Designing an antibody against Phage Tail Protein X

The target is Phage Tail Protein X from Pseudovibrio, possibly just one domain of it. The site spans a strand, a loop and a helical stretch.

Target sequence: MSTKITVTGEGITLDLLLVRVHGWKGQDLITEALSLNPGIAAEGALLTAGREVLIPDMPSETTTTPEPTIDLFG

Starting antibody Fv: VH: QVQLVQSGAEVRKPGASVKVSCKASGDSFSKYVYSWVRQAPGQGLEWMGSILLSFGHIAYAQKFQGRVTITADESTSTAYMELSSLRSEDTAIYYCARLGGDSLTADSWGKGTLVTVSS VL: DIQMTQSPSTLSASIGDRVTITCRASEGIYNLLAWYQQKPGKAPKLLIYKASTLQSGAPSRFSGSGSGTDFTLTISSLQPDDFATYYCQQLLSNPETFGGGTKLEIK

This is the structural model for those sequences.
């Protein structure tokens, strides 16, 4: 899934936007972000104000730790 | 943990320039992102600009158009802000802040540099 | 530029009160908002980032909520150390504008 963000202001690059949304781990999504936004690399490093950009979601962390079971016989 | 050490207080006359330094102590050289924020006496915080070396970009607030220059020296881990054509309304405390952690927010701040512009 | 409007500009409250400070962006900023605390003579201190994530080391009585244009900082039970000025900042676009501040005073 992805989040649509409309670029506002100046000085915004795709990798900067990824890091703003996801933190430094967002850099790992650059290849996926390029594939979600066909042609965006050809537009230059700086994104134009008004450009809609699809930002990939971070892969889910699926670590769910059950509450520890209390030993009823202890 | 980064400490940001800013240069000392400055007094300038109108029309002059001032250059404030901000030396980072710590181990985050490759993620060098700094913002400059000023605060006039009794007033709120005002973003002036950021140098985003990790992203190859420098951004300035339009209000300071043509008067502010932000630079960095990676070899000394020092960011600089130079403000030219000073006016009395430029009297303020100038903070440097590092955008770090797992977000690009200002989680470390220098103590500020008082710049006084007076005749 | 995205304008950030904080309210109230001044708030008087007593120790133990639940305090709510609001911040409104002139355009949608998603969750890209930070809250800072500033005491007189000191640099600002980050409290909340991404609208609702508590900064490491910040007291758990602080919480943030909101997305889009309307954001809230809440202090669940006001302590003496909390009398300060609070600022929001949007982080979507340049300039990365701050709100005008909310001065929290003892009643």
């Amino acid at each position: 899934m992805s989040t649509k963000i409309t670029v506002t202001g100046e000085g915004i690059t795709l990798d900067l936007l990824l890091v703003r949304v996801h933190g430094w781990k967002g850099q790992d999504l650059i290849t996926e972000a390029l594939s979600l936004n066909p042609g965006i690399a050809a537009e230059g490093a700086l994104l134009t104000a008004g450009r809609e950009v699809l930002i990939p979601d971070m892969p889910s962390e699926t670590t769910t730790t059950p509450e520890p079971t209390i030993d009823l016989f202890g | 943990q980064v400490q940001l050490v800013q240069s000392g207080a400055e007094v300038r006359k109108p029309g002059a320039s001032v250059k404030v330094s901000c030396k980072a102590s710590g181990d985050s050289f490759s993620k060098y992102v700094y913002s400059w924020v000023r605060q006039a006496p009794g007033q709120g915080l005002e973003w002036m600009g950021s140098i985003l070396l990790s992203f190859g970009h420098i951004a300035y607030a339009q209000k300071f158009q043509g008067r502010v220059t932000i630079t960095a020296d990676e070899s000394t881990s020092t960011a600089y802000m130079e403000l030219s054509s000073l006016r009395s309304e430029d009297t303020a405390i100038y903070y440097c802040a590092r955008l770090g952690g797992d977000s690009l927010t200002a989680d470390s701040w220098g103590k500020g540099t008082l710049v006084t512009v007076s005749s | 530029d995205i304008q950030m409007t904080q309210s109230p500009s001044t708030l008087s409250a007593s120790i133990g009160d639940r305090v709510t400070i609001t911040c409104r962006a002139s355009e949608g900023i998603y969750n890209l908002l930070a809250w800072y605390q500033q005491k007189p003579g000191k640099a600002p201190k980050l409290l909340i980032y991404k609208a609702s994530t508590l900064q490491s080391g910040a007291p758990s009585r602080f919480s943030g909520s909101g997305s889009g244009t309307d954001f809230t900082l809440t202090i669940s039970s006001l302590q003496p150390d909390d009398f300060a000025t609070y600022y929001c900042q949007q982080l979507l676009s340049n300039p990365e504008t701050f709100g005008g501040g909310t001065k929290l005073e003892i009643k």

Every structure and binding effect here is computed, not measured. Residues are numbered sequentially along each chain, not by an antibody scheme. Each candidate is built on the running best, initially the starting antibody, and compared with it.

1. Heavy-chain Ser54 rests against target Trp24, while light-chain Tyr30 touches target Ile5 and hydrogen-bonds to the backbone of Lys4 and Thr6. How do Ser54Gly and Tyr30Phe change affinity? Prediction: they probably leave it about unchanged. Gly54 makes no steady contact, and Phe30 trades the hydrogen bonds for packing against target Thr3 and Ile5, so the hydroxyl seems dispensable. The running best stands.

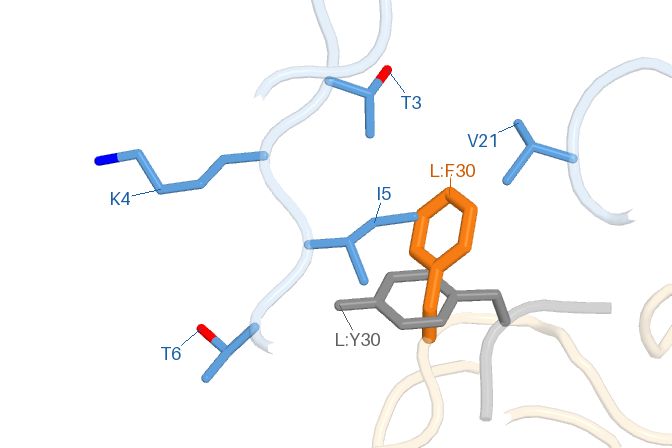
Light-chain Tyr30Phe near target Thr3, Lys4, Ile5 and Thr6, with the old side chain gray, the new one orange and target residues blue. Dashes in these pictures mark polar contacts in a single prediction; the discussion ignores those that don't recur across predictions.

2. Light-chain Glu27, in CDR-L1, only grazes target Thr8. Is Glu27Phe a gain, a loss or neutral for binding? Prediction: a gain. Phe27 packs against target Thr6 and Thr8, and light-chain Ile2 now meets Thr8 too. A broad ring probably covers the threonines' methyl groups better than a charged side chain can. This becomes the running best.

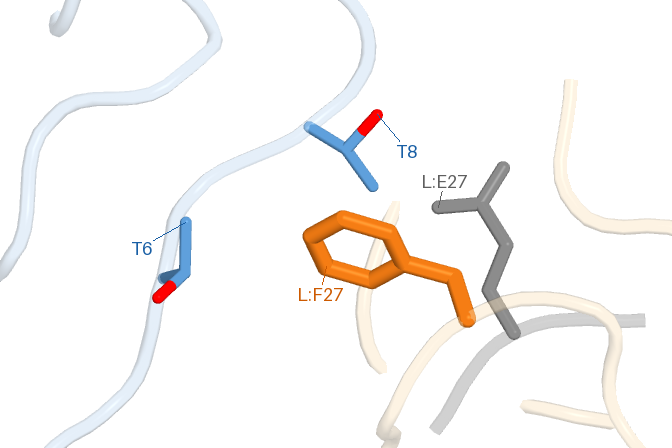
Light-chain Glu27Phe beside target Thr6 and Thr8.

3. Heavy-chain Asp102 brushes target His22 and Gly23, heavy-chain Leu104 sits against target Val19, Arg20 and Trp24, and light-chain Leu32 meets target Arg20 and Val21. Do Asp102Gly, Leu104Ile and Leu32Trp make the binder stickier? Prediction: no, far less sticky. No reliable pose emerges. Reshaping two leucines that face the helix may spoil the fit, but the blame cannot be divided.

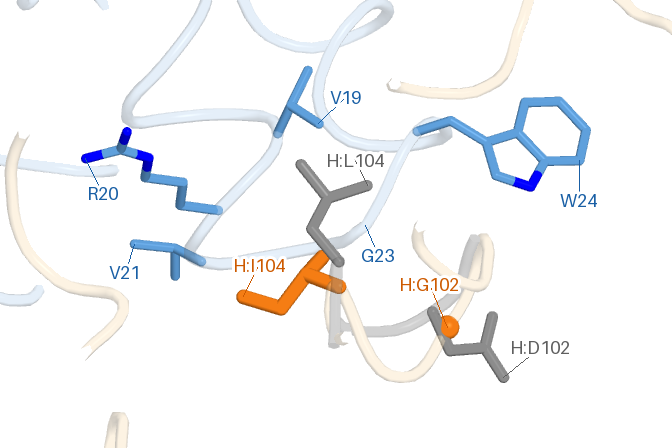
Heavy-chain Leu104Ile and Asp102Gly near target Val19, Arg20, Gly23 and Trp24.

4. Heavy-chain Ser30 has no steady target contact, and light-chain Leu91 hydrogen-bonds through its backbone to target Arg20. Are Ser30Val and Leu91Ser likely to strengthen binding? Prediction: yes, likely. Val30 stays clear of the target, Ser91 only skims Arg20, and light-chain Lys50 loses its hydrogen bond to target Val21. The contacts do not explain the gain. Both mutations join the running best.

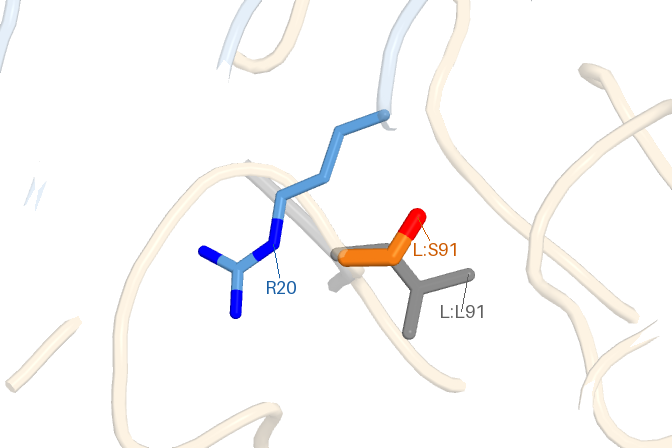
Light-chain Leu91Ser beside target Arg20.

5. In CDR-L3, light-chain Ser91 lightly touches target Arg20, and light-chain Ser93 lies against target Thr8. Should we expect Ser91Gly and Ser93Leu to leave binding intact or change it? Prediction: change it, much for the worse. The complex cannot be modelled with confidence. Glycine may loosen the loop, or leucine may crowd Thr8.

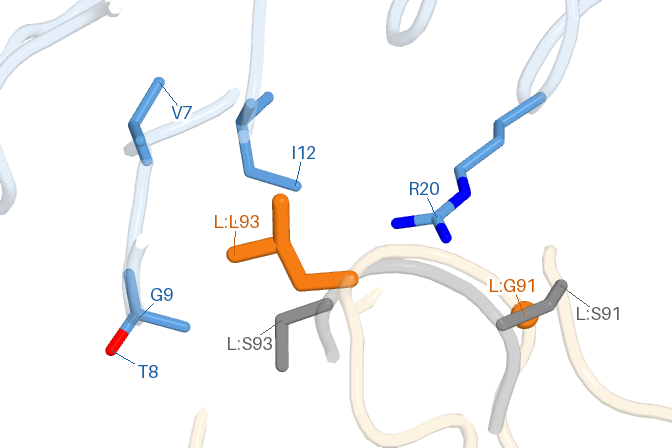
Light-chain Ser93Leu and Ser91Gly overlaid on the earlier pose, near target Thr8, Ile12 and Arg20.

6. Heavy-chain His57, in CDR-H2, leans on target Leu16. How does His57Tyr change affinity? Prediction: it probably lowers it sharply. No dependable pose is found, and this mutation alone is responsible. The longer tyrosine may fit less comfortably beside the start of the helix.

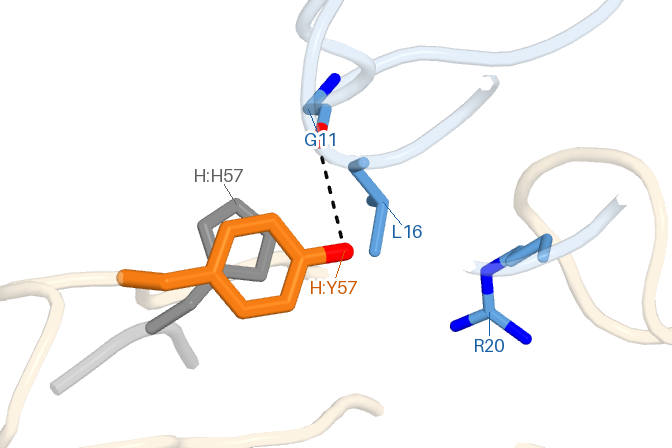
Heavy-chain His57Tyr near target Gly11, Leu16 and Arg20.

7. Heavy-chain Tyr32 and Ser54 both graze target Trp24, and heavy-chain Gly101 shares a backbone-to-backbone hydrogen bond with it. Are Tyr32Ile, Ser54Thr and Gly101Glu together a gain, a loss or neutral? Prediction: a gain. Ile32 and Thr54 make no steady contact, while Glu101 keeps the hydrogen bond and adds packing against Trp24. That packing may help, though no mutation is isolated. All three enter the running best.

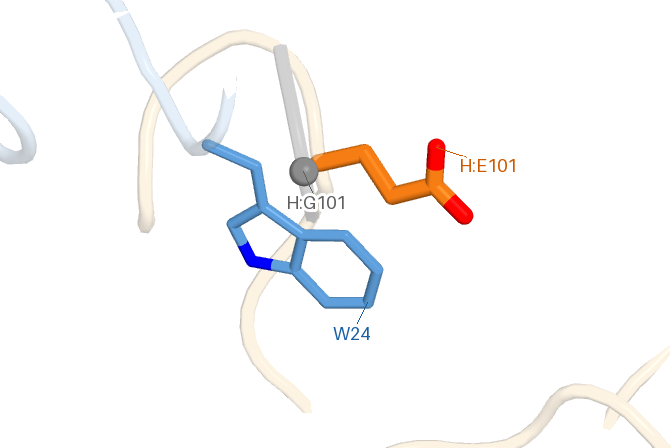
Heavy-chain Gly101Glu beside target Trp24.

8. Heavy-chain His57 now touches target Thr13 and Leu16, heavy-chain Glu101 holds target Trp24, and heavy-chain Thr105 has no steady contact. Do His57Tyr, Glu101Gln and Thr105Ile make the binder stickier? Prediction: no, less sticky. Tyr57 keeps Leu16 and hydrogen-bonds to the backbone of target Gly11, but gives up Thr13. Gln101 preserves glutamate's contacts, and Ile105 adds none. Given candidate 6, tyrosine is the main suspect.

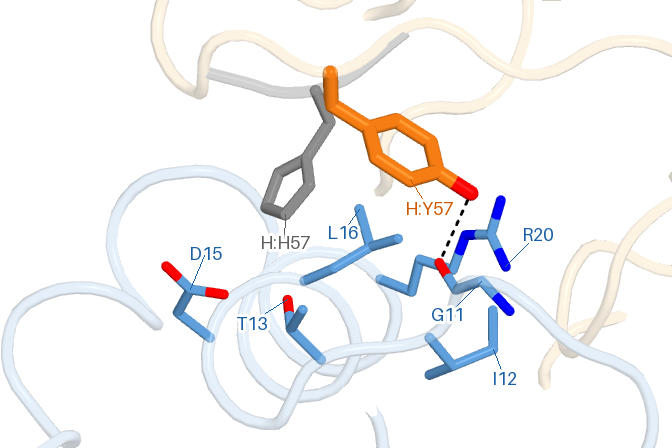
Heavy-chain His57Tyr near target Gly11, Thr13 and Leu16.

9. Heavy-chain Glu101 sits against target Trp24, light-chain Phe27 covers target Thr6 and Thr8, and the backbone of light-chain Leu92 hydrogen-bonds to target Arg20. Are Glu101Leu, Phe27Asn and Leu92Arg likely to strengthen binding? Prediction: no, they probably weaken it greatly. No convincing pose remains. Losing the helpful ring could contribute, as could placing a positive charge near Arg20.

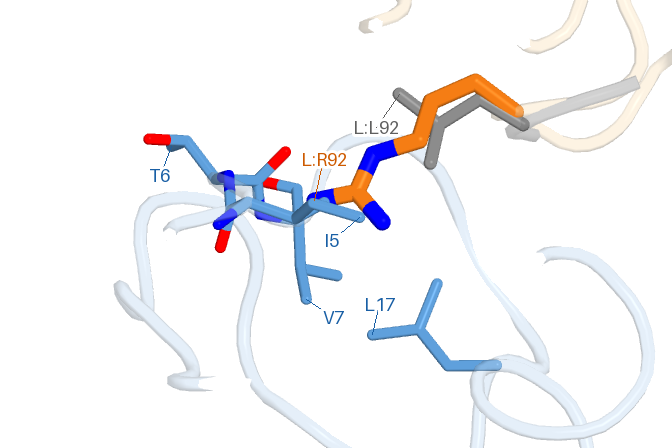
Light-chain Leu92Arg overlaid on the earlier pose, near target Ile5, Thr6, Val7 and Leu17.

10. Heavy-chain Phe55 packs against target Val19, Trp24 and Gln27, and light-chain Tyr30 against target Thr3 and Ile5. Should we expect Phe55Ile and Tyr30His to leave binding intact or change it? Prediction: leave it roughly intact. Ile55 swaps Val19 for Leu16 while keeping its other partners, and His30 retains only Thr3. Position 55 seems able to use nonpolar bulk without a ring. The running best stands.

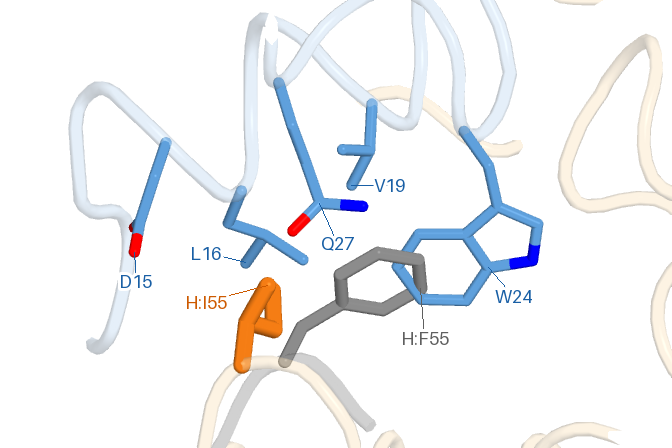
Heavy-chain Phe55Ile near target Leu16, Val19, Trp24 and Gln27.

11. Heavy-chain Gly100 skims target Trp24, and light-chain Phe27 lies over target Thr6 and Thr8. How do Gly100Thr and Phe27Leu change affinity? Prediction: they probably lower it. Thr100 has no steady contact, and Leu27 scarcely reaches Thr8, much like the original glutamate. This suggests that the ring's size and shape matter, although Thr100 may share the blame.

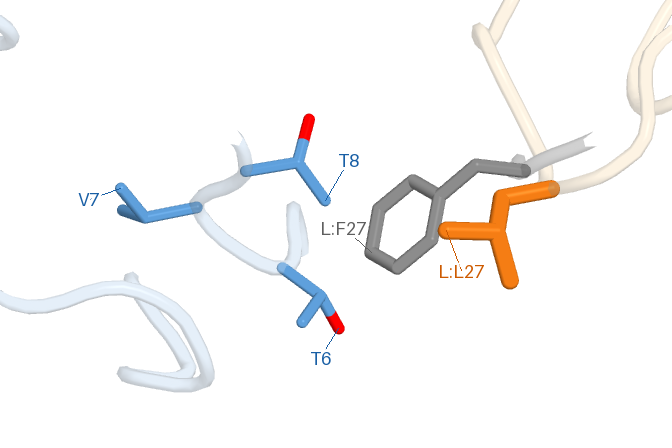
Light-chain Phe27Leu near target Thr6, Val7 and Thr8.

12. Heavy-chain Leu104 presses on target Val19 and Arg20, and light-chain Tyr30 on target Thr3 and Ile5. Are Leu104His and Tyr30Phe a gain, a loss or neutral? Prediction: a large loss. His104 keeps leucine's neighbors, Phe30 keeps only Thr3, and heavy-chain His57 leaves target Leu16. Since Tyr30Phe is tolerated in candidate 1, the likelier culprit is histidine's polar ring against nonpolar Val19.

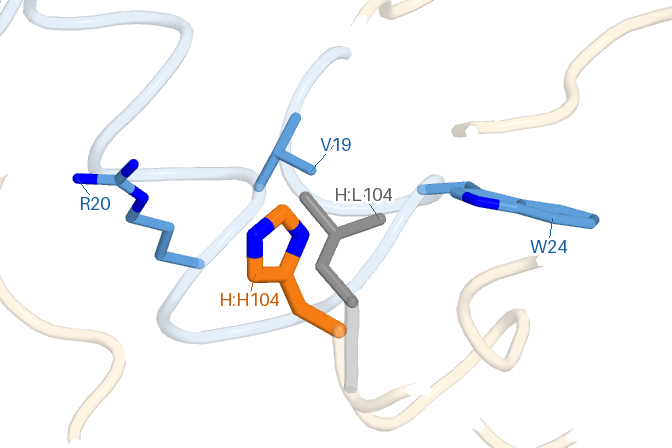
Heavy-chain Leu104His near target Val19, Arg20 and Trp24.

13. Heavy-chain His57 meets target Thr13 and Leu16, light-chain Leu32 touches target Val21, and light-chain Glu96 forms a salt bridge with target Arg20. Do His57Asn, Leu32Ile and Glu96Ser make the binder stickier? Prediction: no, much less sticky. The pose shifts. Ile32 still meets Val21, but Asn57 only brushes target Gly11 and Leu16, and Ser96 loses the salt bridge. Removing Arg20's charge partner is plausibly part of the cost.

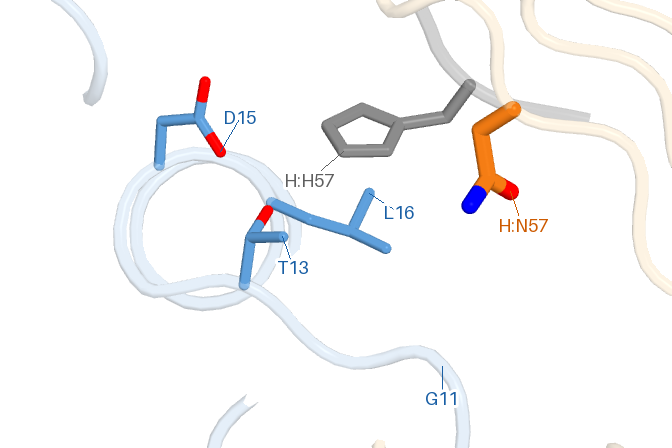
Heavy-chain His57Asn near target Gly11, Thr13, Asp15 and Leu16.

14. Heavy-chain Lys31 rests on target Trp24, heavy-chain Leu52 grazes target Leu16, and light-chain Lys50 grazes target Val21 and His22. Are Lys31Thr, Leu52Val and Lys50Trp likely to strengthen binding? Prediction: no, they probably weaken it severely. Thr31 and Val52 keep the old contacts, and Trp50 packs against His22. These contacts leave the drop unexplained.

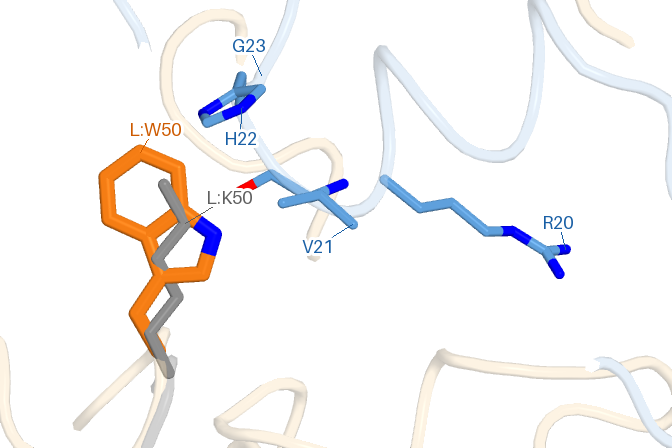
Light-chain Lys50Trp near target Arg20, Val21, His22 and Gly23.

15. Heavy-chain Asp102 skims target His22 and Gly23, while light-chain Leu92 and Glu96 hold target Arg20 by a backbone hydrogen bond and a salt bridge. Should we expect Asp102Asn, Leu92Phe and Glu96Phe to leave binding intact or change it? Prediction: change it, greatly for the worse. No trustworthy pose appears. Phenylalanine cannot form a salt bridge, and the new rings may crowd Arg20.

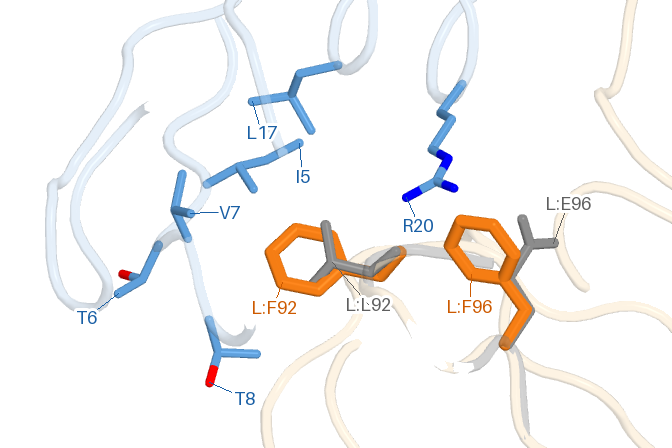
Light-chain Leu92Phe and Glu96Phe overlaid on the earlier pose, near target Ile5, Leu17 and Arg20.

The overall best is candidate 7, with a confidently modelled interface and far better predicted binding than the start. It carries heavy-chain Ser30Val, Tyr32Ile, Ser54Thr and Gly101Glu, plus light-chain Glu27Phe and Leu91Ser.

Final sequence: VH: QVQLVQSGAEVRKPGASVKVSCKASGDSFVKIVYSWVRQAPGQGLEWMGSILLTFGHIAYAQKFQGRVTITADESTSTAYMELSSLRSEDTAIYYCARLGEDSLTADSWGKGTLVTVSS VL: DIQMTQSPSTLSASIGDRVTITCRASFGIYNLLAWYQQKPGKAPKLLIYKASTLQSGAPSRFSGSGSGTDFTLTISSLQPDDFATYYCQQSLSNPETFGGGTKLEIK

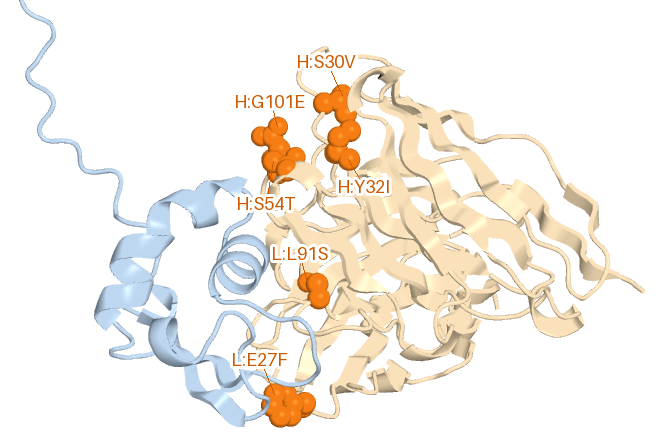
The final complex, with the target pale blue, the binder pale orange and side chains that differ from the start as orange spheres.

What does this target want? Along its strand and loop, the predictions favor phenylalanine at light-chain 27 over target Thr6 and Thr8, the only gain traced to a single mutation. Light-chain 30 seems to accept several kinds of ring. Around target Arg20, they favor the charge of light-chain Glu96, with hydrogen bonds from light-chain Asn94 and the Leu92 backbone, and small serines at 91 and 93.

Along the helix, they favor leucines at heavy-chain 104 and light-chain 32, against target Val19 and Val21 respectively, and histidine at heavy-chain 57 beside target Leu16. Target Trp24 appears best served by a nonpolar side chain at heavy-chain 55 and by heavy-chain Glu101's packing and backbone hydrogen bond, with heavy-chain Lys31 and Val33 alongside.

The predictions argue against tyrosine at heavy-chain 57. With less certainty, since the mutations come in groups, they also disfavor a polar ring at heavy-chain 104, a smaller side chain at light-chain 27, and added bulk or lost negative charge around target Arg20.